# Nanobody mutants against a DUF732 domain-containing protein

The target is a DUF732 domain-containing protein from Pseudonocardiaceae.

Target sequence: MSTTTRRLLSACVLASTLFPLVGAPAMADTVTGVYHGSGYSDWGFAIHYARAQAGQRAAADGFAYEDCVETETVIRMFEAHVTWECTRET

Starting nanobody, numbered sequentially: QVQLVESGGGLVQAGGSLRLSCAASGRTSDINPMGWFRQAPGKEREIVGAIIWGTGITYYADSVRGRVTISRDYAQNTVYLQMNSLKPEDTAVYYCAAQRIVYDSRGRVRTRDVYWGQGTQVTVSS

All structures and binding outcomes here are computed predictions, not measurements.

## P33A/Q99A

Computed for P33A/Q99A: much weaker binding than the starting design, our first incumbent. Binder P33 in CDR1 originally rests against target W43 and F45, and binder Q99 in CDR3 also meets W43. The mutant has no reliable pose, perhaps because two alanines leave these rings too little support.

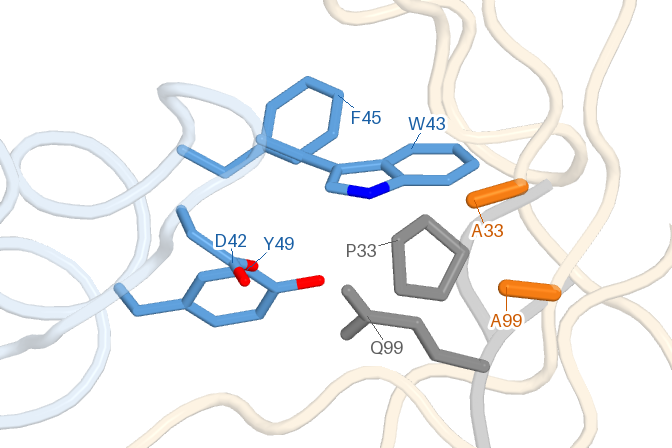
P33A/Q99A near target D42, W43, F45 and Y49, with old side chains gray, new ones orange and target residues blue. Dashes in these pictures mark polar contacts in a single prediction; the description keeps to bonds found in a majority of the models.

## A50I/A97Q

Here's the takeaway for A50I/A97Q: predicted binding deteriorates sharply. Binder A50 in CDR2 touches target W43 and F45, while A97 in CDR3 touches W43. Larger side chains may crowd the tryptophan, though the mutant's placement is too uncertain to tell.

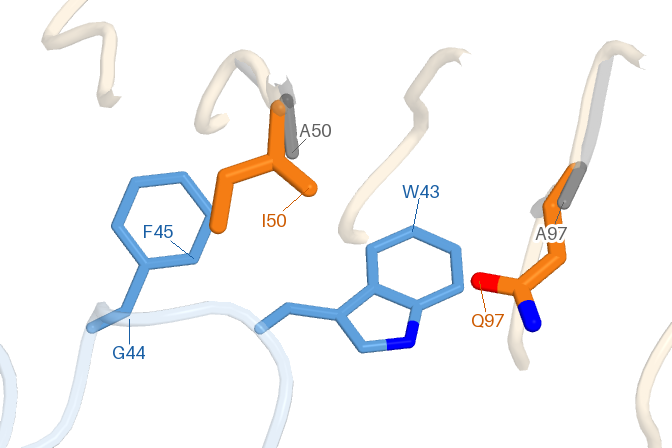
A50I/A97Q overlaid on the incumbent's pose, with target W43, G44 and F45.

## Q99A/R112E

Relative to the incumbent, Q99A/R112E is expected to bind worse. Binder A99 still reaches target W43, but reversing the charge at CDR3 position 112 loses its packing on target Y40. Binder R106 gains a backbone hydrogen bond to target Q53, and V109 meets target Y49, without offsetting the decline. Since a pose survives with Q99A, suspicion for the first mutant shifts toward P33A.

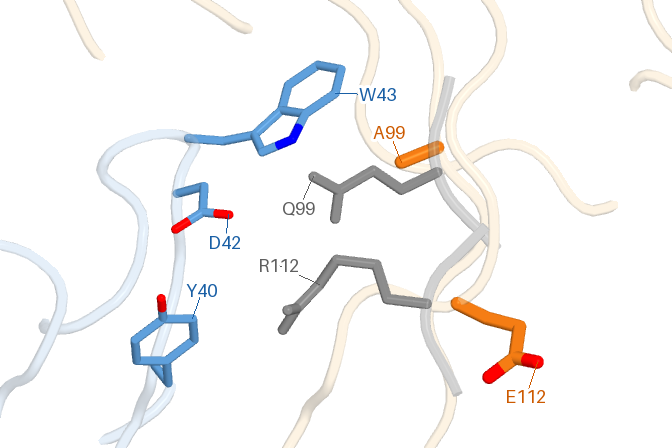
Q99A/R112E with target Y40, D42 and W43.

## G35L/I52H

Computed for G35L/I52H: far weaker binding. Binder G35 only grazes target W43, whereas I52 in CDR2 lies against F45, H48 and Y49 on the target's helix. No dependable pose emerges. Leucine may need space that glycine left free, or polar histidine may suit the aromatic patch poorly.

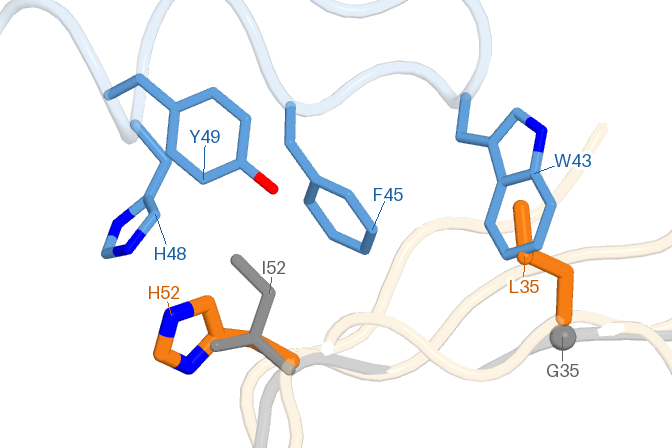
G35L/I52H overlaid on the incumbent's pose, with target W43, F45, H48 and Y49.

## I57T/Q99P

The takeaway for I57T/Q99P is a steep fall in predicted binding. Binder I57 in CDR2 covers target F45 and H48, and threonine offers less nonpolar surface. Proline at 99 constrains the backbone beside target W43. Either could explain why the model cannot place this mutant.

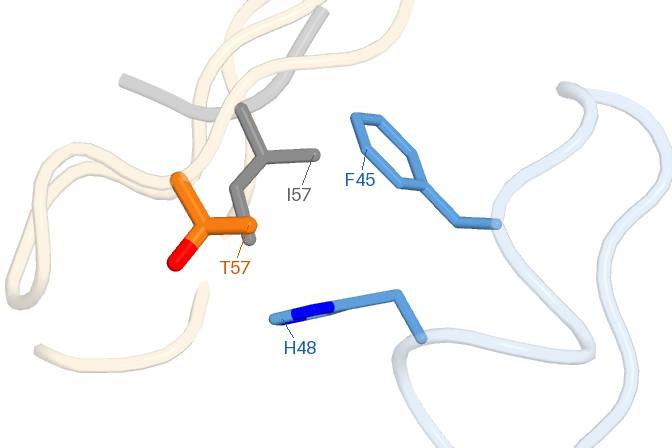
I57T with target F45 and H48.

## M34F/A50L

Against the incumbent, M34F/A50L is predicted to bind much worse. Binder M34 hardly meets target W43, so phenylalanine may mainly disturb the nanobody's own packing. Enlarging A50, beside target W43 and F45, again accompanies an unresolved pose, although again with a second replacement.

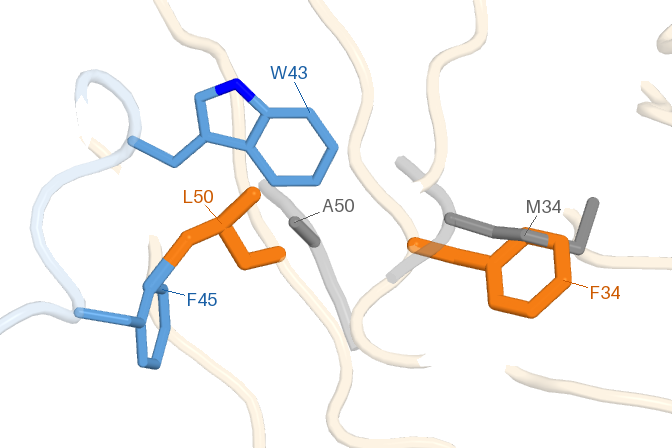
M34F/A50L with target W43 and F45.

## P33A/Q99P

Computed for P33A/Q99P: greatly weakened binding. Both binder positions originally touch target W43, and each replacement has already appeared in a mutant without a trustworthy pose. The same happens here. Moving a proline from one loop to another may distort both.

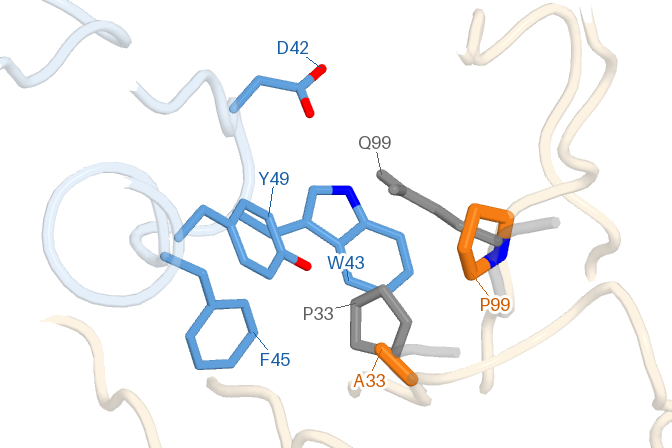
P33A/Q99P overlaid on the incumbent's pose, with target D42, W43, F45 and Y49.

## T58V/Y59L

For T58V/Y59L, the takeaway is that modelled binding declines. In CDR2, position 58 loses its faint touch on target F45. Leucine at 59 keeps target G44 and F45 but misses W43, which tyrosine reached. Binder I57 also leaves F45. A new salt bridge from binder R112 to target D42 apparently cannot repay the lost packing.

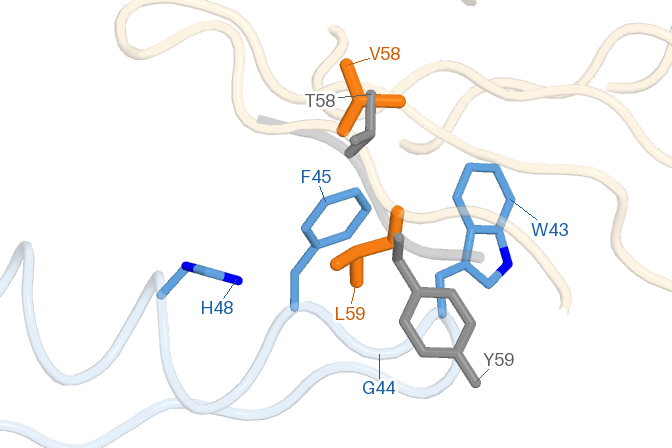
T58V/Y59L with target W43, G44, F45 and H48.

## I57F/A97M

Relative to the incumbent, I57F/A97M is expected to bind far worse. Both replacements add bulk where the binder already meets the target, at F45 and H48 for position 57 and W43 for position 97. The pose becomes uncertain, suggesting that hydrophobicity cannot substitute for fit.

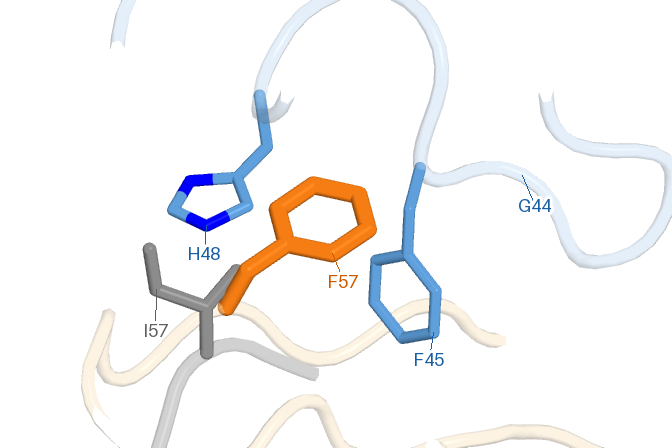
I57F overlaid on the incumbent's pose, with target G44, F45 and H48.

## G35R/Y59F

Computed for G35R/Y59F: much weaker binding, with no credible pose. Binder Y59 loses only a hydroxyl from the ring spanning target W43, G44 and F45. A long, charged arginine at 35, close to W43, seems the likelier culprit, but neither replacement is tested alone.

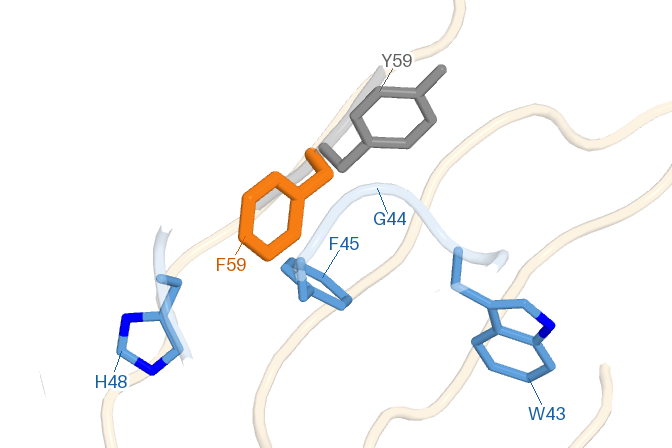
Y59F overlaid on the incumbent's pose, with target W43, G44, F45 and H48.

## M34L/G35S

The takeaway for M34L/G35S: predicted binding drops heavily. These modest CDR1 replacements affect residues that only brush target W43, yet the model finds no convincing placement. The contacts do not explain this, though every mutant that replaces G35 has fared similarly.

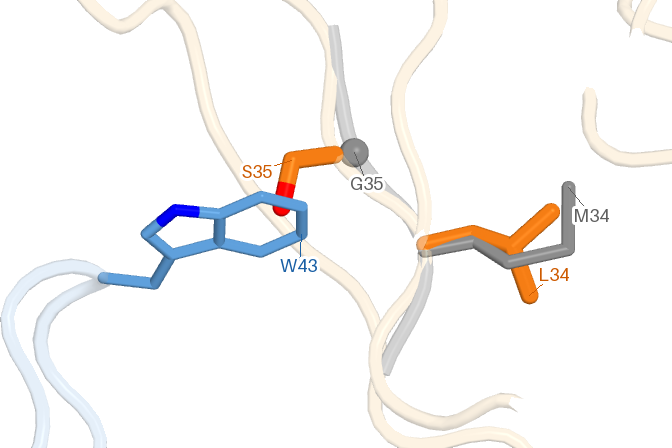
M34L/G35S overlaid on the incumbent's pose, with target W43.

## N32D/R112K

Compared with the incumbent, N32D/R112K is predicted to bind better, and it becomes the new incumbent. Binder position 32 makes no steady contact before or after, and K112 gives up arginine's packing on target Y40. Binder R106 gains a backbone hydrogen bond to target Q53, and V109 packs against target Y49.

Those same gains appeared with Q99A/R112E, so they cannot explain the improvement alone. Keeping a positive charge at 112 may matter, as may D32.

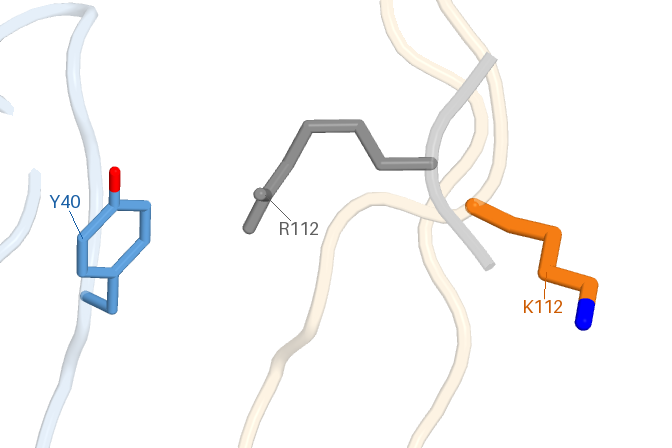
R112K with target Y40.

## Y103T/R108I

Computed for Y103T/R108I: tighter binding, so both CDR3 replacements carry forward. Binder T103 now grazes target Q53, where tyrosine had no steady contact. R108 only skimmed target S38 and Q53, but I108 packs on S38 and G39 in a target strand.

Binder V109 gains backbone-to-backbone hydrogen bonds with target S38 and Y40, and I101 meets target Y49. Isoleucine favors extended backbones, so it plausibly helps CDR3 pair with the strand. The gain comes despite binder I57 leaving target F45 and Y59 leaving target W43 and G44.

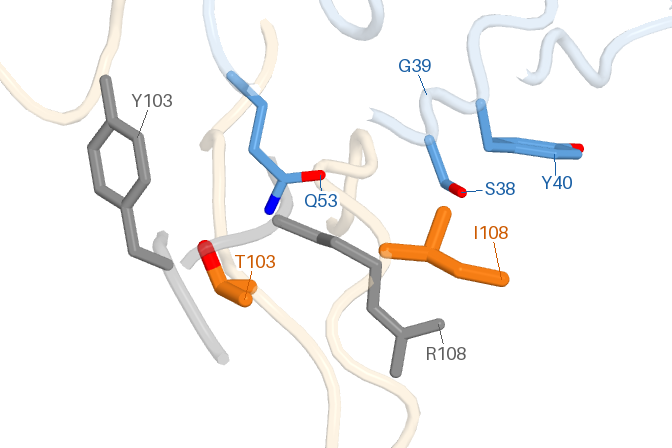
Y103T/R108I with target S38, G39, Y40 and Q53.

## P33F/Y59M

Here's the takeaway for P33F/Y59M: modelled binding deteriorates severely. In the incumbent, binder P33 contacts target W43 and F45, and Y59 contacts F45. A bulky ring at 33 or a flexible chain at 59 may spoil that fit, and the mutant has no well-defined pose.

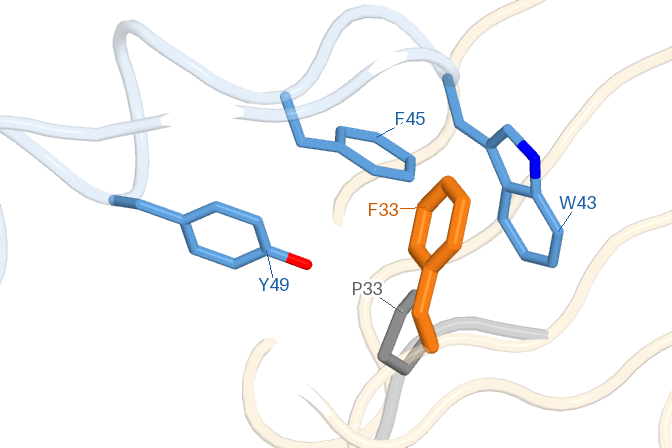
P33F overlaid on the incumbent's pose, with target W43, F45 and Y49.

## Q99A/T111E

Relative to the incumbent, Q99A/T111E is expected to bind better, and it takes over. Binder A99 gives up the hydrogen bond that glutamine now makes to target D42, but still touches W43. In CDR3, T111 had a backbone hydrogen bond with target Y40 and packed on Y49. E111 instead hydrogen-bonds to target S41 and Y49 and packs against both, as well as W43.

These bonds may outweigh repulsion from nearby target D42. Binder Y59 also regains target W43 and G44, and I108 adds Y40, while A50 loses W43. The credit belongs to the pair.

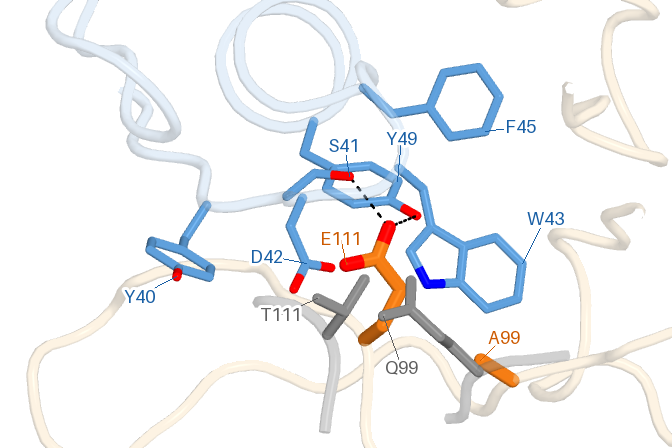
Q99A/T111E with target Y40, S41, D42, W43, F45 and Y49.

## R110L/E111D

Computed for R110L/E111D: weaker binding. Binder L110 packs on target Y40 as arginine did. D111 keeps glutamate's hydrogen bonds and packing partners without the close approach to target D42, and binder A50 regains target W43. These contacts do not account for the decline, which might reflect lost positive charge or aspartate's shorter reach.

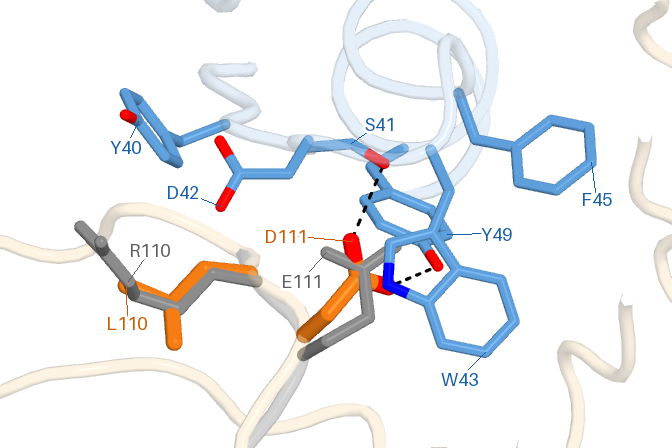
R110L/E111D with target Y40, S41, D42, W43, F45 and Y49.

## P33R/R110L

The takeaway for P33R/R110L is a large loss of predicted binding. Binder R33 keeps target W43 and F45 and adds packing and a hydrogen bond with Y49. L110 keeps target Y40, and A50 regains W43. However, binder I57 loses target H48 and V114 loses W43. Arginine may unsettle the fit around compact proline, despite making more contacts itself.

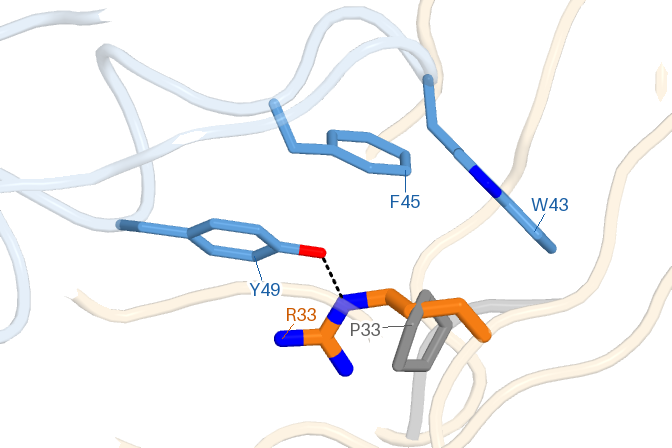
P33R with target W43, F45 and Y49.

## What this target wants from a binder

The best design carries N32D/Q99A/Y103T/R108I/T111E/R112K. It has a confidently modelled interface and is predicted to bind far better than the start.

Final sequence: QVQLVESGGGLVQAGGSLRLSCAASGRTSDIDPMGWFRQAPGKEREIVGAIIWGTGITYYADSVRGRVTISRDYAQNTVYLQMNSLKPEDTAVYYCAAARIVTDSRGIVREKDVYWGQGTQVTVSS

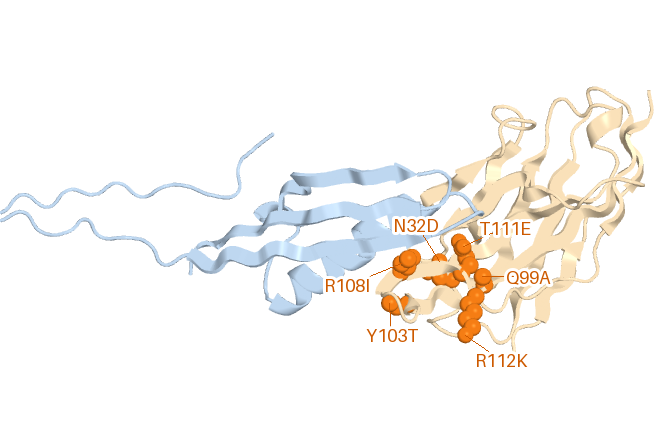
The final complex, with the target pale blue, the binder pale orange and side chains that differ from the start as orange spheres.

The predictions favor a snug, largely nonpolar cradle for target W43, built from binder P33, Y59, A97, A99, V114 and framework F37 and I47. Along the target's helix, they favor hydrophobic cover: binder A50 on F45, I57 on H48, I101 on Y49, and I52 across all three.

They also favor CDR3 running along target S38 to Y40, with binder I108 packing there, V109 pairing backbones and R110 resting on Y40. Binder G107 adds a backbone hydrogen bond to target Q53, and an acidic side chain at 111, preferably glutamate, accepts hydrogen bonds from target S41 and Y49.

The predictions argue against replacing binder P33, G35 or Y59, enlarging A50 or A97, or putting proline at 99. Because every mutant combines two replacements, these cautions rest on recurring patterns rather than isolated effects.